A minibinder against an AraC-type DNA-binding protein from Algoriphagus

Target sequence: MLLLGDRGNSTLRPQKPIDTETEFICSHISEVVKEQKLFLTQRYSINDLSKDTGIPVYKISRAINSCNQTNFNQWINQFRIEEFQVLIEQGYQDQLTLDVIAEKCGFSNRATFISAFKKVKGVTPGVYIKNQMTPIS

Starting binder sequence: SPEEEEIERIRAELKRISALLKSGKKLSREDLEKIMRFAEAAAKMEPLGIMGLAVQYAVRKLMREQEAAQ

Predicted structure:
């Protein structure tokens, strides 16, 4: 009779190493998206990223799944949420509604924005903004 | 095979170069040009194409960043 570690339990065993090509793809697509701010384009698709990088869609999808444990839509939305935070820190909510700011960050609808924001930050955008003026105790 | 071994040597070198380009170190124009030529050659080899293109992009990005810092 053997301990749990010998049963191939996926929770306790190391994941297989990501191959070198996939590691290059992960780093490269993240840098391209961040540098060129491609996330600001509404409805920016995995097909668009494939065209912009010359990398086949299936390799992009595999890389995002392997390196970030997510899919393309959630992955691109994380960049959009990071941009939203930058704009809030710069005070843009003093001049624009949150929906307008989210739209400028590349979100095409409110429900997607709120869902993505909660997934990344753990709270709604409204709660987040209120809390940035008062430390969480 | 000798060809597979050569491809693996180039793959390893691209990995080392990628880490160097991401290190934050300033590299001379001469070194960046040498890396660019290496990456261009690698990009023409079928199993190295994507990695070669990625290194070319990283070199161009670093050249722009270093030029802007002057």
């Amino acid at each position: 009779m053997l301990l749990l570690g010998d049963r191939g339990n996926s929770t306790l065993r190391p994941q297989k190493p990501i191959d070198t090509e996939t590691e290059f793809i992960c780093s490269h697509i993240s840098e391209v998206v961040k540098e060129q701010k491609l996330f600001l384009t509404q409805r920016y698709s995995i097909n668009d990223l494939s065209k912009d990088t010359g990398i086949p869609v299936y390799k992009i999808s595999r890389a995002i799944n392997s390196c970030n444990q997510t899919n393309f839509n959630q992955w691109i939305n994380q960049f959009r949420i990071e941009e939203f935070q930058v704009l809030i820190e710069q005070g843009y909510q003093d001049q624009l509604t949150l929906d307008v700011i989210a739209e400028k960050c590349g979100f095409s609808n409110r429900a997607t924005f709120i869902s993505a924001f909660k997934k990344v930050k753990g709270v709604t955008p409204g709660v987040y903004i209120k809390n940035q003026m008062t430390p969480i105790s | 095979s000798p060809e597979e071994e050569e491809i693996e040597r180039i793959r390893a070198e691209l990995k080392r170069i990628s880490a160097l380009l991401k290190s934050g170190k300033k590299l001379s124009r001469e070194d960046l040009e040498k890396i660019m030529r290496f990456a261009e050659a690698a990009a023409k080899m079928e199993p190295l194409g994507i990695m070669g293109l990625a290194v070319q992009y990283a070199v161009r990005k670093l050249m722009r960043e270093q030029e802007a810092a002057q």

The target was an AraC-type DNA-binding protein from Algoriphagus, possibly just one domain of it, and the binder was a helical miniprotein of 70 residues. The site lay mainly along the helical stretch of the target from T20 to Q36, where hydrophobic side chains (F24, I25, V32) and a histidine (H28) sit among polar and acidic ones (E21, E23, S27, E31, E35). Beside that stretch ran the target loop of G54, I55 and P56, followed by K59 in another helix.

Every structure and every effect on binding described here came from computation, and none was measured. Each round made one mutation in the parent sequence, meaning the best design up to that point, and compared the variant with it. The first parent sequence was the starting binder, for which the modelling found no reliable placement on the target.

Round 1 made S18L in the binder's first helix, and predicted affinity rose. With serine there had been no dependable complex to inspect, whereas with leucine the binder settled into place and L18 packed against target F24. Serine is small and polar and offers an aromatic ring very little, so the likely explanation was that leucine supplied a hydrophobic surface large enough to cover part of that ring. S18L was carried forward into the parent sequence.

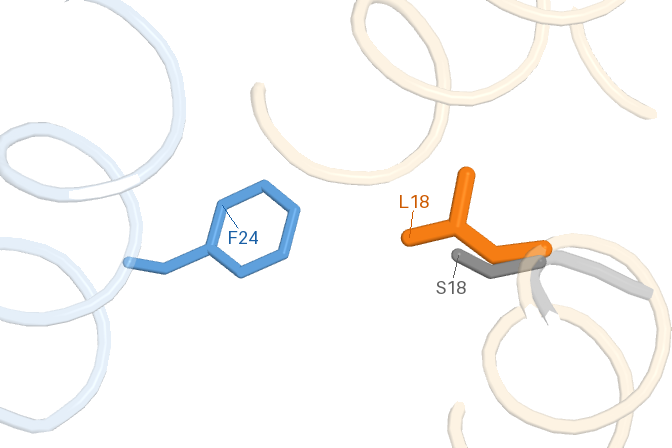
S18L beside target F24, with the old binder laid onto the new pose; in the close-ups the old side chain is gray, the new one orange and the target's residues blue. Only one of the repeated predictions is pictured each time, with dashes for its possible hydrogen bonds; the text goes by what most predictions agree on, which may be fewer bonds.

In round 2, Y57L in the binder's third helix brought a steep fall in predicted affinity. The tyrosine had lain against target H28 and V32 and made a hydrogen bond to E35. With leucine, the binder could no longer be placed with confidence. Leucine is hydrophobic too, but it is shorter and has neither the flat ring nor the hydroxyl, and this mutation alone could not say which loss mattered more. The parent kept Y57.

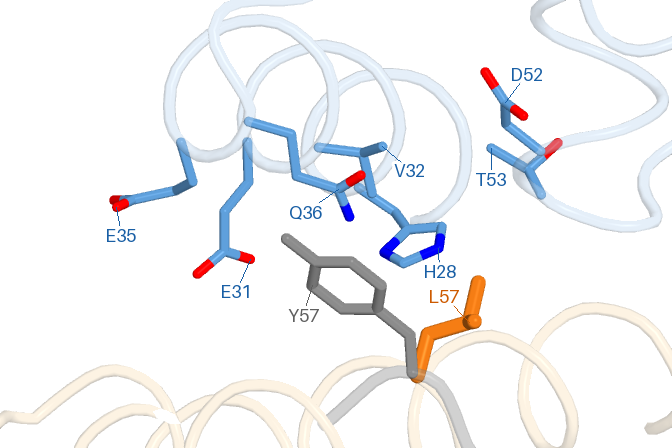
Y57L, with target H28, E31, V32, E35 and Q36 among the residues drawn.

Round 3 tried L53I, one turn earlier in the same helix, and predicted affinity fell. L53 had rested against G54 in the target's loop, while the isoleucine variant had no well-defined binding mode. The two side chains have the same composition, but isoleucine branches at the beta carbon, close to the backbone. That shape may have reached the loop less well or sat less comfortably in the helix. The mutation was dropped.

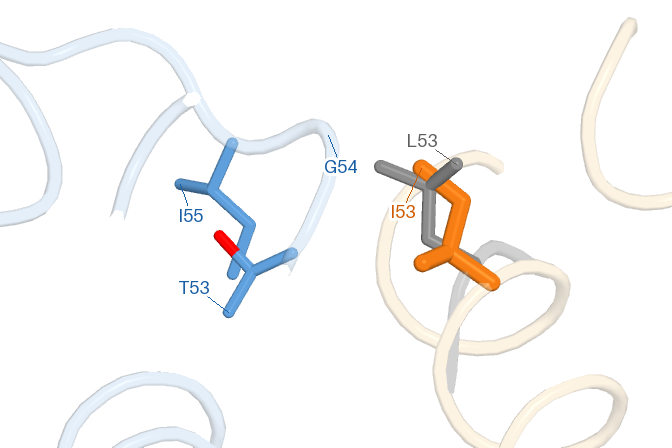
L53I near target T53, G54 and I55.

The mutation in round 4 was E46R, in a binder loop, and it lowered predicted affinity. E46 had made no consistent contact with the target, yet the arginine variant lacked a reliable pose, so the contacts did not explain the result. One possibility was that reversing the charge was unfavorable with the target's positively charged K59 in the neighborhood. E46 stayed.

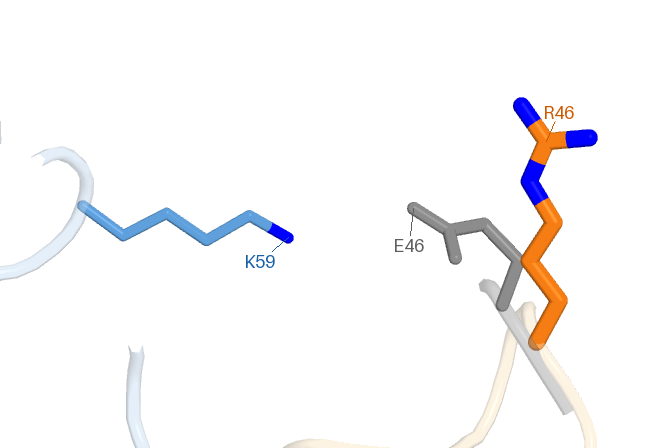
E46R and target K59.

With A54I in round 5, in the binder's third helix, predicted affinity rose sharply. The alanine had already touched target F24 and H28, and isoleucine kept both while also reaching I25. This suggested that the methyl group had left a hydrophobic hollow partly empty and that the larger side chain filled it.

The rest of the interface adjusted as well. Binder R11 came to lie against target T20, binder K15 against F24, and binder I50 left F24 and picked up K59. Binder L53 lost its contact with target G54, and Y57 lost its hydrogen bond to E35. The gain may therefore have reflected a reseating of the whole binder as well as better local packing. A54I joined S18L in the parent sequence.

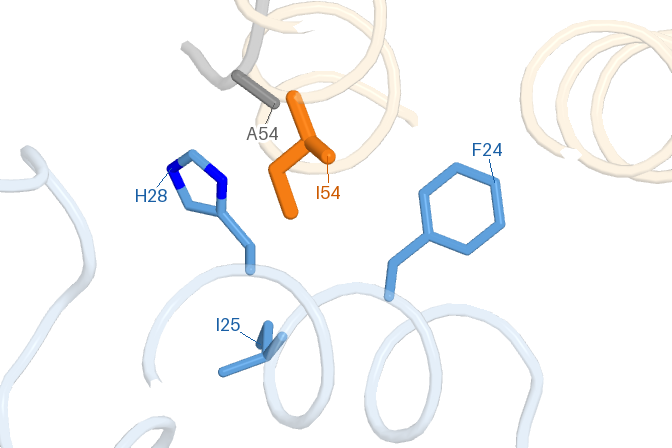
A54I among target F24, I25 and H28.

Round 6 put Y57Q into this new parent, and predicted affinity dropped a long way. The tyrosine had still been packing against target H28 and V32, and without it the modelling could not settle on a complex. Glutamine can form hydrogen bonds, but its flexible, polar side chain is a poor substitute for a broad ring. Since the parent no longer had the bond from Y57 to E35, lost packing was the more plausible cause. Glutamine was not kept.

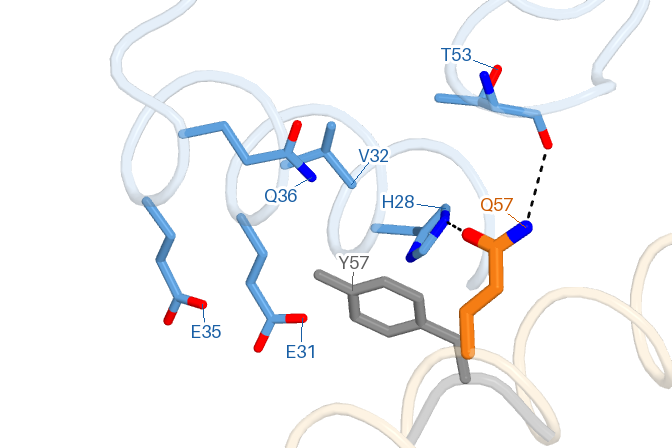
Y57Q, shown with target residues including H28, E31, V32, E35 and Q36.

R11Q, in the binder's first helix, left predicted affinity essentially unchanged in round 7. The arginine had packed against target T20, which the shorter glutamine only grazed. Giving up most of that contact, along with a positive charge, had no clear cost, so this edge of the interface seemed to contribute little. The parent sequence retained R11.

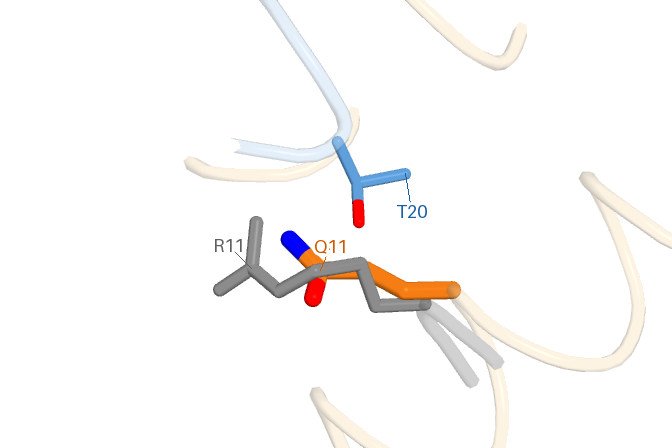
R11Q next to target T20.

Round 8 made E6K near the start of the first helix, and predicted affinity held about level. Neither the glutamate nor the lysine made a lasting contact with the target. The charge reversal was presumably tolerated because the position lay away from the interface, and with nothing gained the parent stayed as it was.

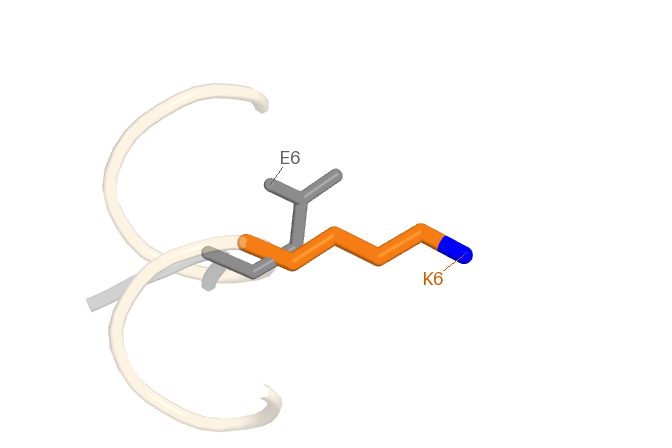
E6K, with no target residue close enough to be drawn.

In round 9 the mutation was Y57S, and predicted affinity fell heavily. Where tyrosine had spanned target H28 and V32, serine just brushed H28 and no longer reached V32. Serine has a hydroxyl, but holds it close to the backbone with almost no nonpolar surface beneath it. Taken with leucine and glutamine, this pointed to a need for the size and shape of the ring. Y57 remained in the parent.

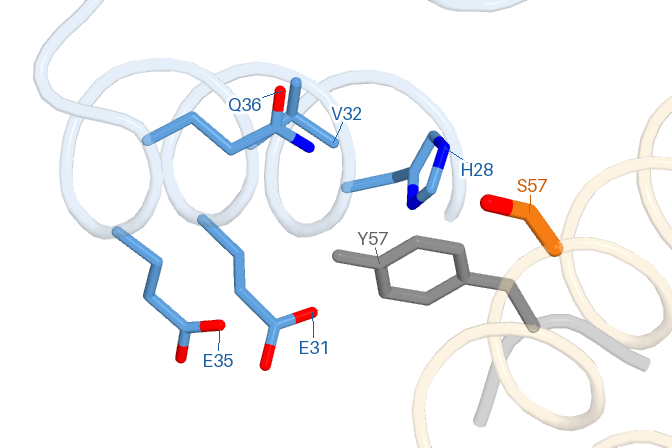
Y57S facing target H28, E31, V32, E35 and Q36.

Round 10 tested I54L, which sent predicted affinity sharply down. I54 had fitted against target F24, I25 and H28, and the leucine variant gave no trustworthy pose. Hydrophobicity and volume hardly changed, so the difference probably lay in shape. Isoleucine carries its bulk near the backbone, while leucine forks one carbon farther out, where it may have crowded the target. Even alanine had supported a defined complex in an earlier parent, which fitted the idea of a tight space. Leucine was discarded.

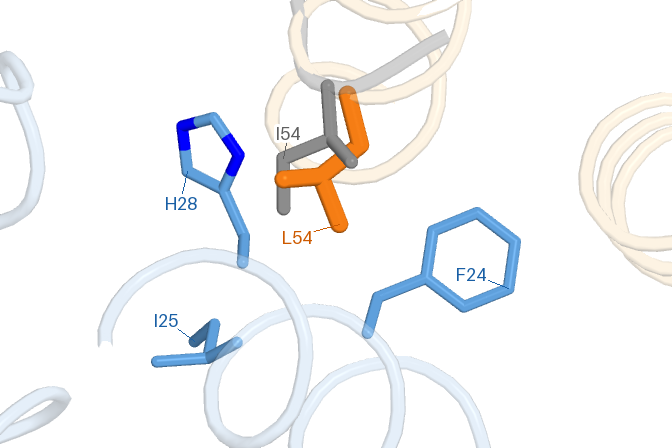
I54L with target F24, I25 and H28, the variant laid onto the earlier design's pose.

A large fall in predicted affinity followed I54H in round 11. The isoleucine's packing against target F24, I25 and H28 gave way to an uncertain placement of the binder. Histidine can stack with aromatic residues, but its ring is rigid and polar, with nitrogens that need hydrogen-bond partners. It probably matched neither the shape nor the largely nonpolar lining of this hollow, and the parent kept I54.

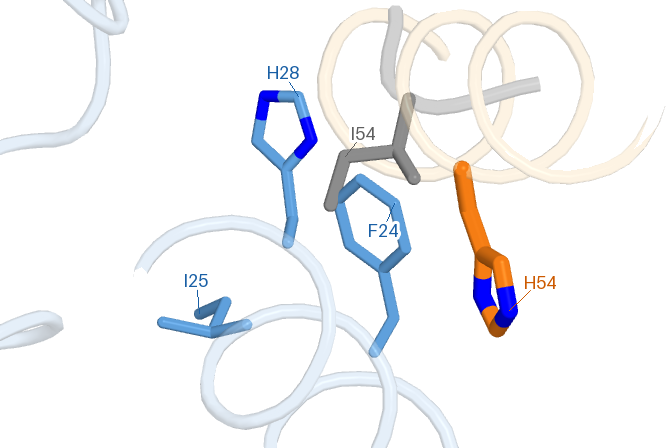
I54H among target F24, I25 and H28.

Round 12 made L18I in the binder's first helix, and predicted affinity fell a long way. Both side chains packed against target F24, so the contacts alone did not account for the loss. Isoleucine may have met the ring at a poorer angle, or its beta branch may have been less favorable in this helix. Either way, the preference was the reverse of that at binder position 54, showing that the two residues could not be treated as interchangeable. L18 was retained.

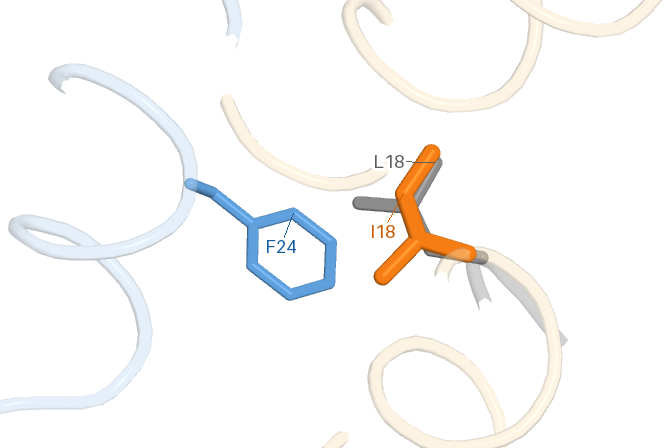
L18I beside target F24.

In round 13, L53R in the third helix raised predicted affinity. In this parent the leucine had no steady contact with the target, whereas arginine formed a hydrogen bond to the backbone of target G54. Arginine is long and ends in a group rich in hydrogen-bond donors, and a glycine in a loop leaves its backbone accessible. The gain plausibly came from turning an idle hydrophobic residue into a polar link to that loop. L53R was carried forward alongside S18L and A54I.

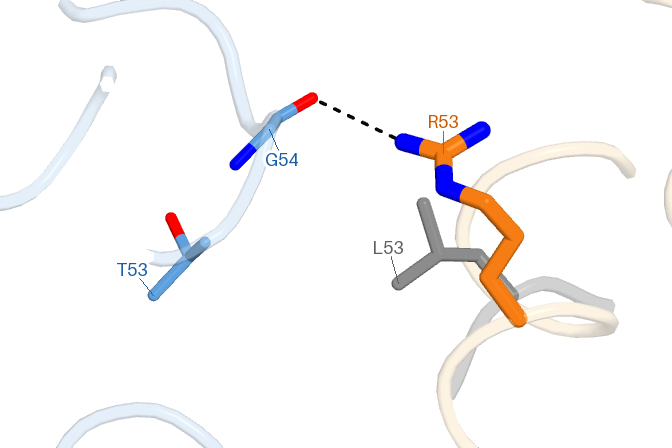
L53R near target T53 and G54.

Round 14 introduced I54E, and predicted affinity plunged. Isoleucine had been packed against target F24, I25 and H28, and with glutamate no convincing complex emerged. Taking the same place would have meant stripping water from a carboxylate and pressing it against nonpolar side chains, a cost that H28 was unlikely to repay. The parent sequence was unchanged.

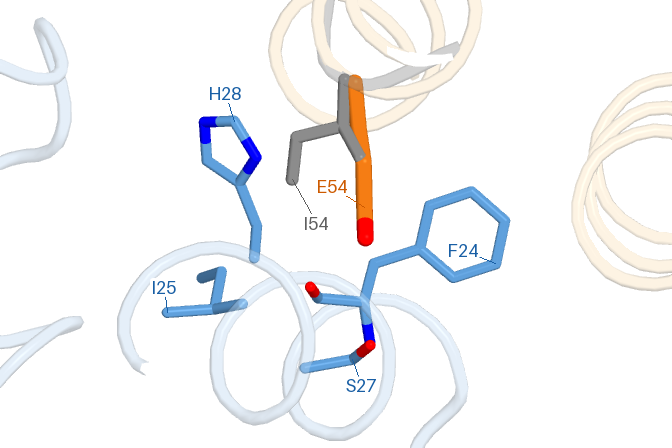
I54E with target F24, I25, S27 and H28, the variant laid onto the earlier design's pose.

L14I, in the binder's first helix, cut predicted affinity severely in round 15. Isoleucine still touched target F24, as leucine had, but contacts were lost farther along the helix. Binder K15 no longer packed against target T20 or formed its salt bridge with E23, and binder K22 lost its hydrogen bond to S27. The beta-branched side chain may have shifted the way the helix lay on the target, drawing those lysines away from their partners. The parent kept L14.

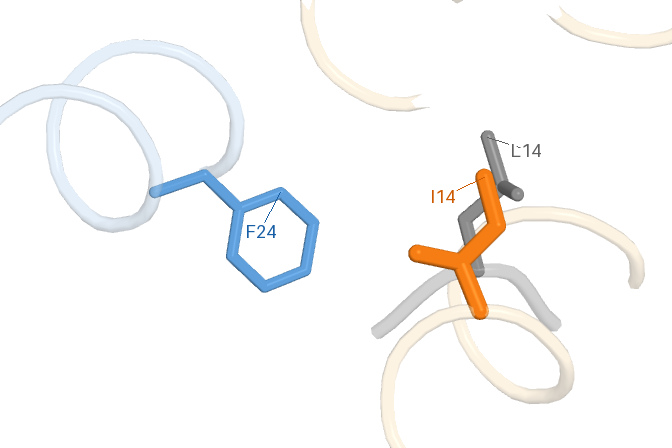
L14I beside target F24.

Round 16 made K22A, farther along the first helix, and predicted affinity fell steeply. The lysine had donated a hydrogen bond to target S27 and formed a salt bridge with E31, while alanine made no stable contact at all. Binder K15 also lost its packing against T20. A long, positively charged side chain suited this polar, acidic patch and seemed to help hold the helix in position, although the mutation could not separate the value of the hydrogen bond from that of the salt bridge. K22 stayed.

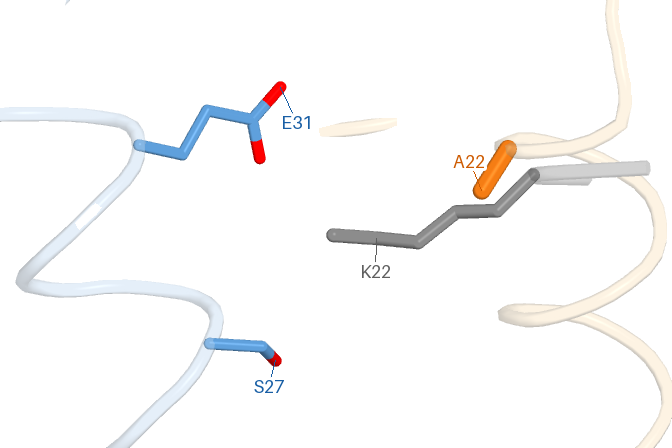
K22A opposite target S27 and E31.

In round 17, Y57F made no appreciable difference to predicted affinity. Phenylalanine packed against target H28 and V32 just as tyrosine had. Removing only the hydroxyl was thus tolerated in this parent, whereas leucine, glutamine and serine had each been costly in earlier ones, which argued that the aromatic ring was the important feature. With no gain to carry forward, the parent kept Y57.

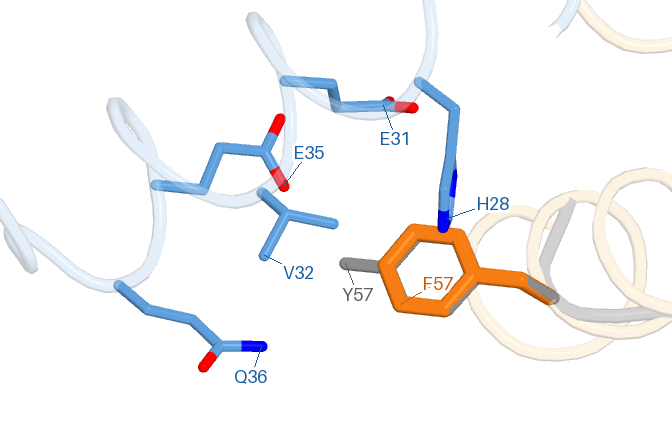
Y57F facing target H28, E31, V32, E35 and Q36.

The best design overall was the parent sequence established in round 13, carrying S18L, L53R and A54I. Its predicted affinity was far above that of the starting binder, and its interface was modelled with confidence.

Final binder sequence: SPEEEEIERIRAELKRILALLKSGKKLSREDLEKIMRFAEAAAKMEPLGIMGRIVQYAVRKLMREQEAAQ

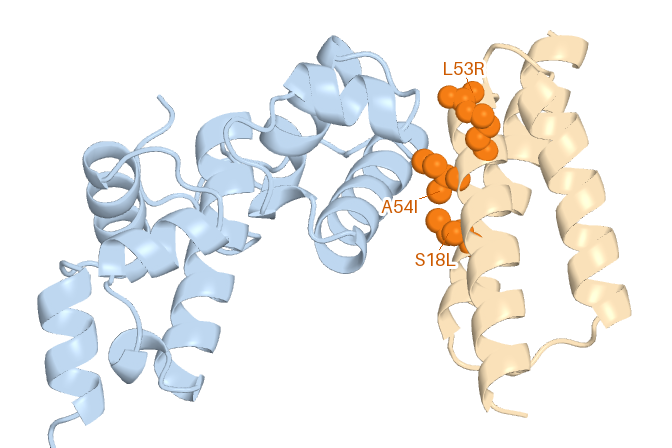
The whole final complex, with the target in pale blue, the binder in pale orange and the side chains that differ from the start as orange spheres.

What the predictions favored against this target was a closely fitted hydrophobic core around target F24, built from the binder's first and third helices. Binder L14 and L18 met that ring from the first helix, and both positions preferred leucine to isoleucine. Binder position 54 favored isoleucine, set against target F24, I25 and H28, and position 57 favored an aromatic ring, tyrosine or phenylalanine, across H28 and V32. Binder I50 extended the core to target I25, I55 and K59, and M51 to T20, E21 and F24, though neither was tested by mutation.

Around that core, the predictions favored long, positively charged side chains with specific partners: binder K22 for target S27 and E31, and binder R53 for the backbone of target G54. Binder K15 paired with target E23, and K61 with E31 and E35, but these too went untested. Binder positions 6 and 11 tolerated the substitutions tried. The things to avoid, by these predictions, were a non-aromatic residue at binder position 57, leucine or a polar or charged residue at 54, isoleucine at 14, 18 or 53, arginine at 46, and trimming back the side chains at 18, 22 or 54.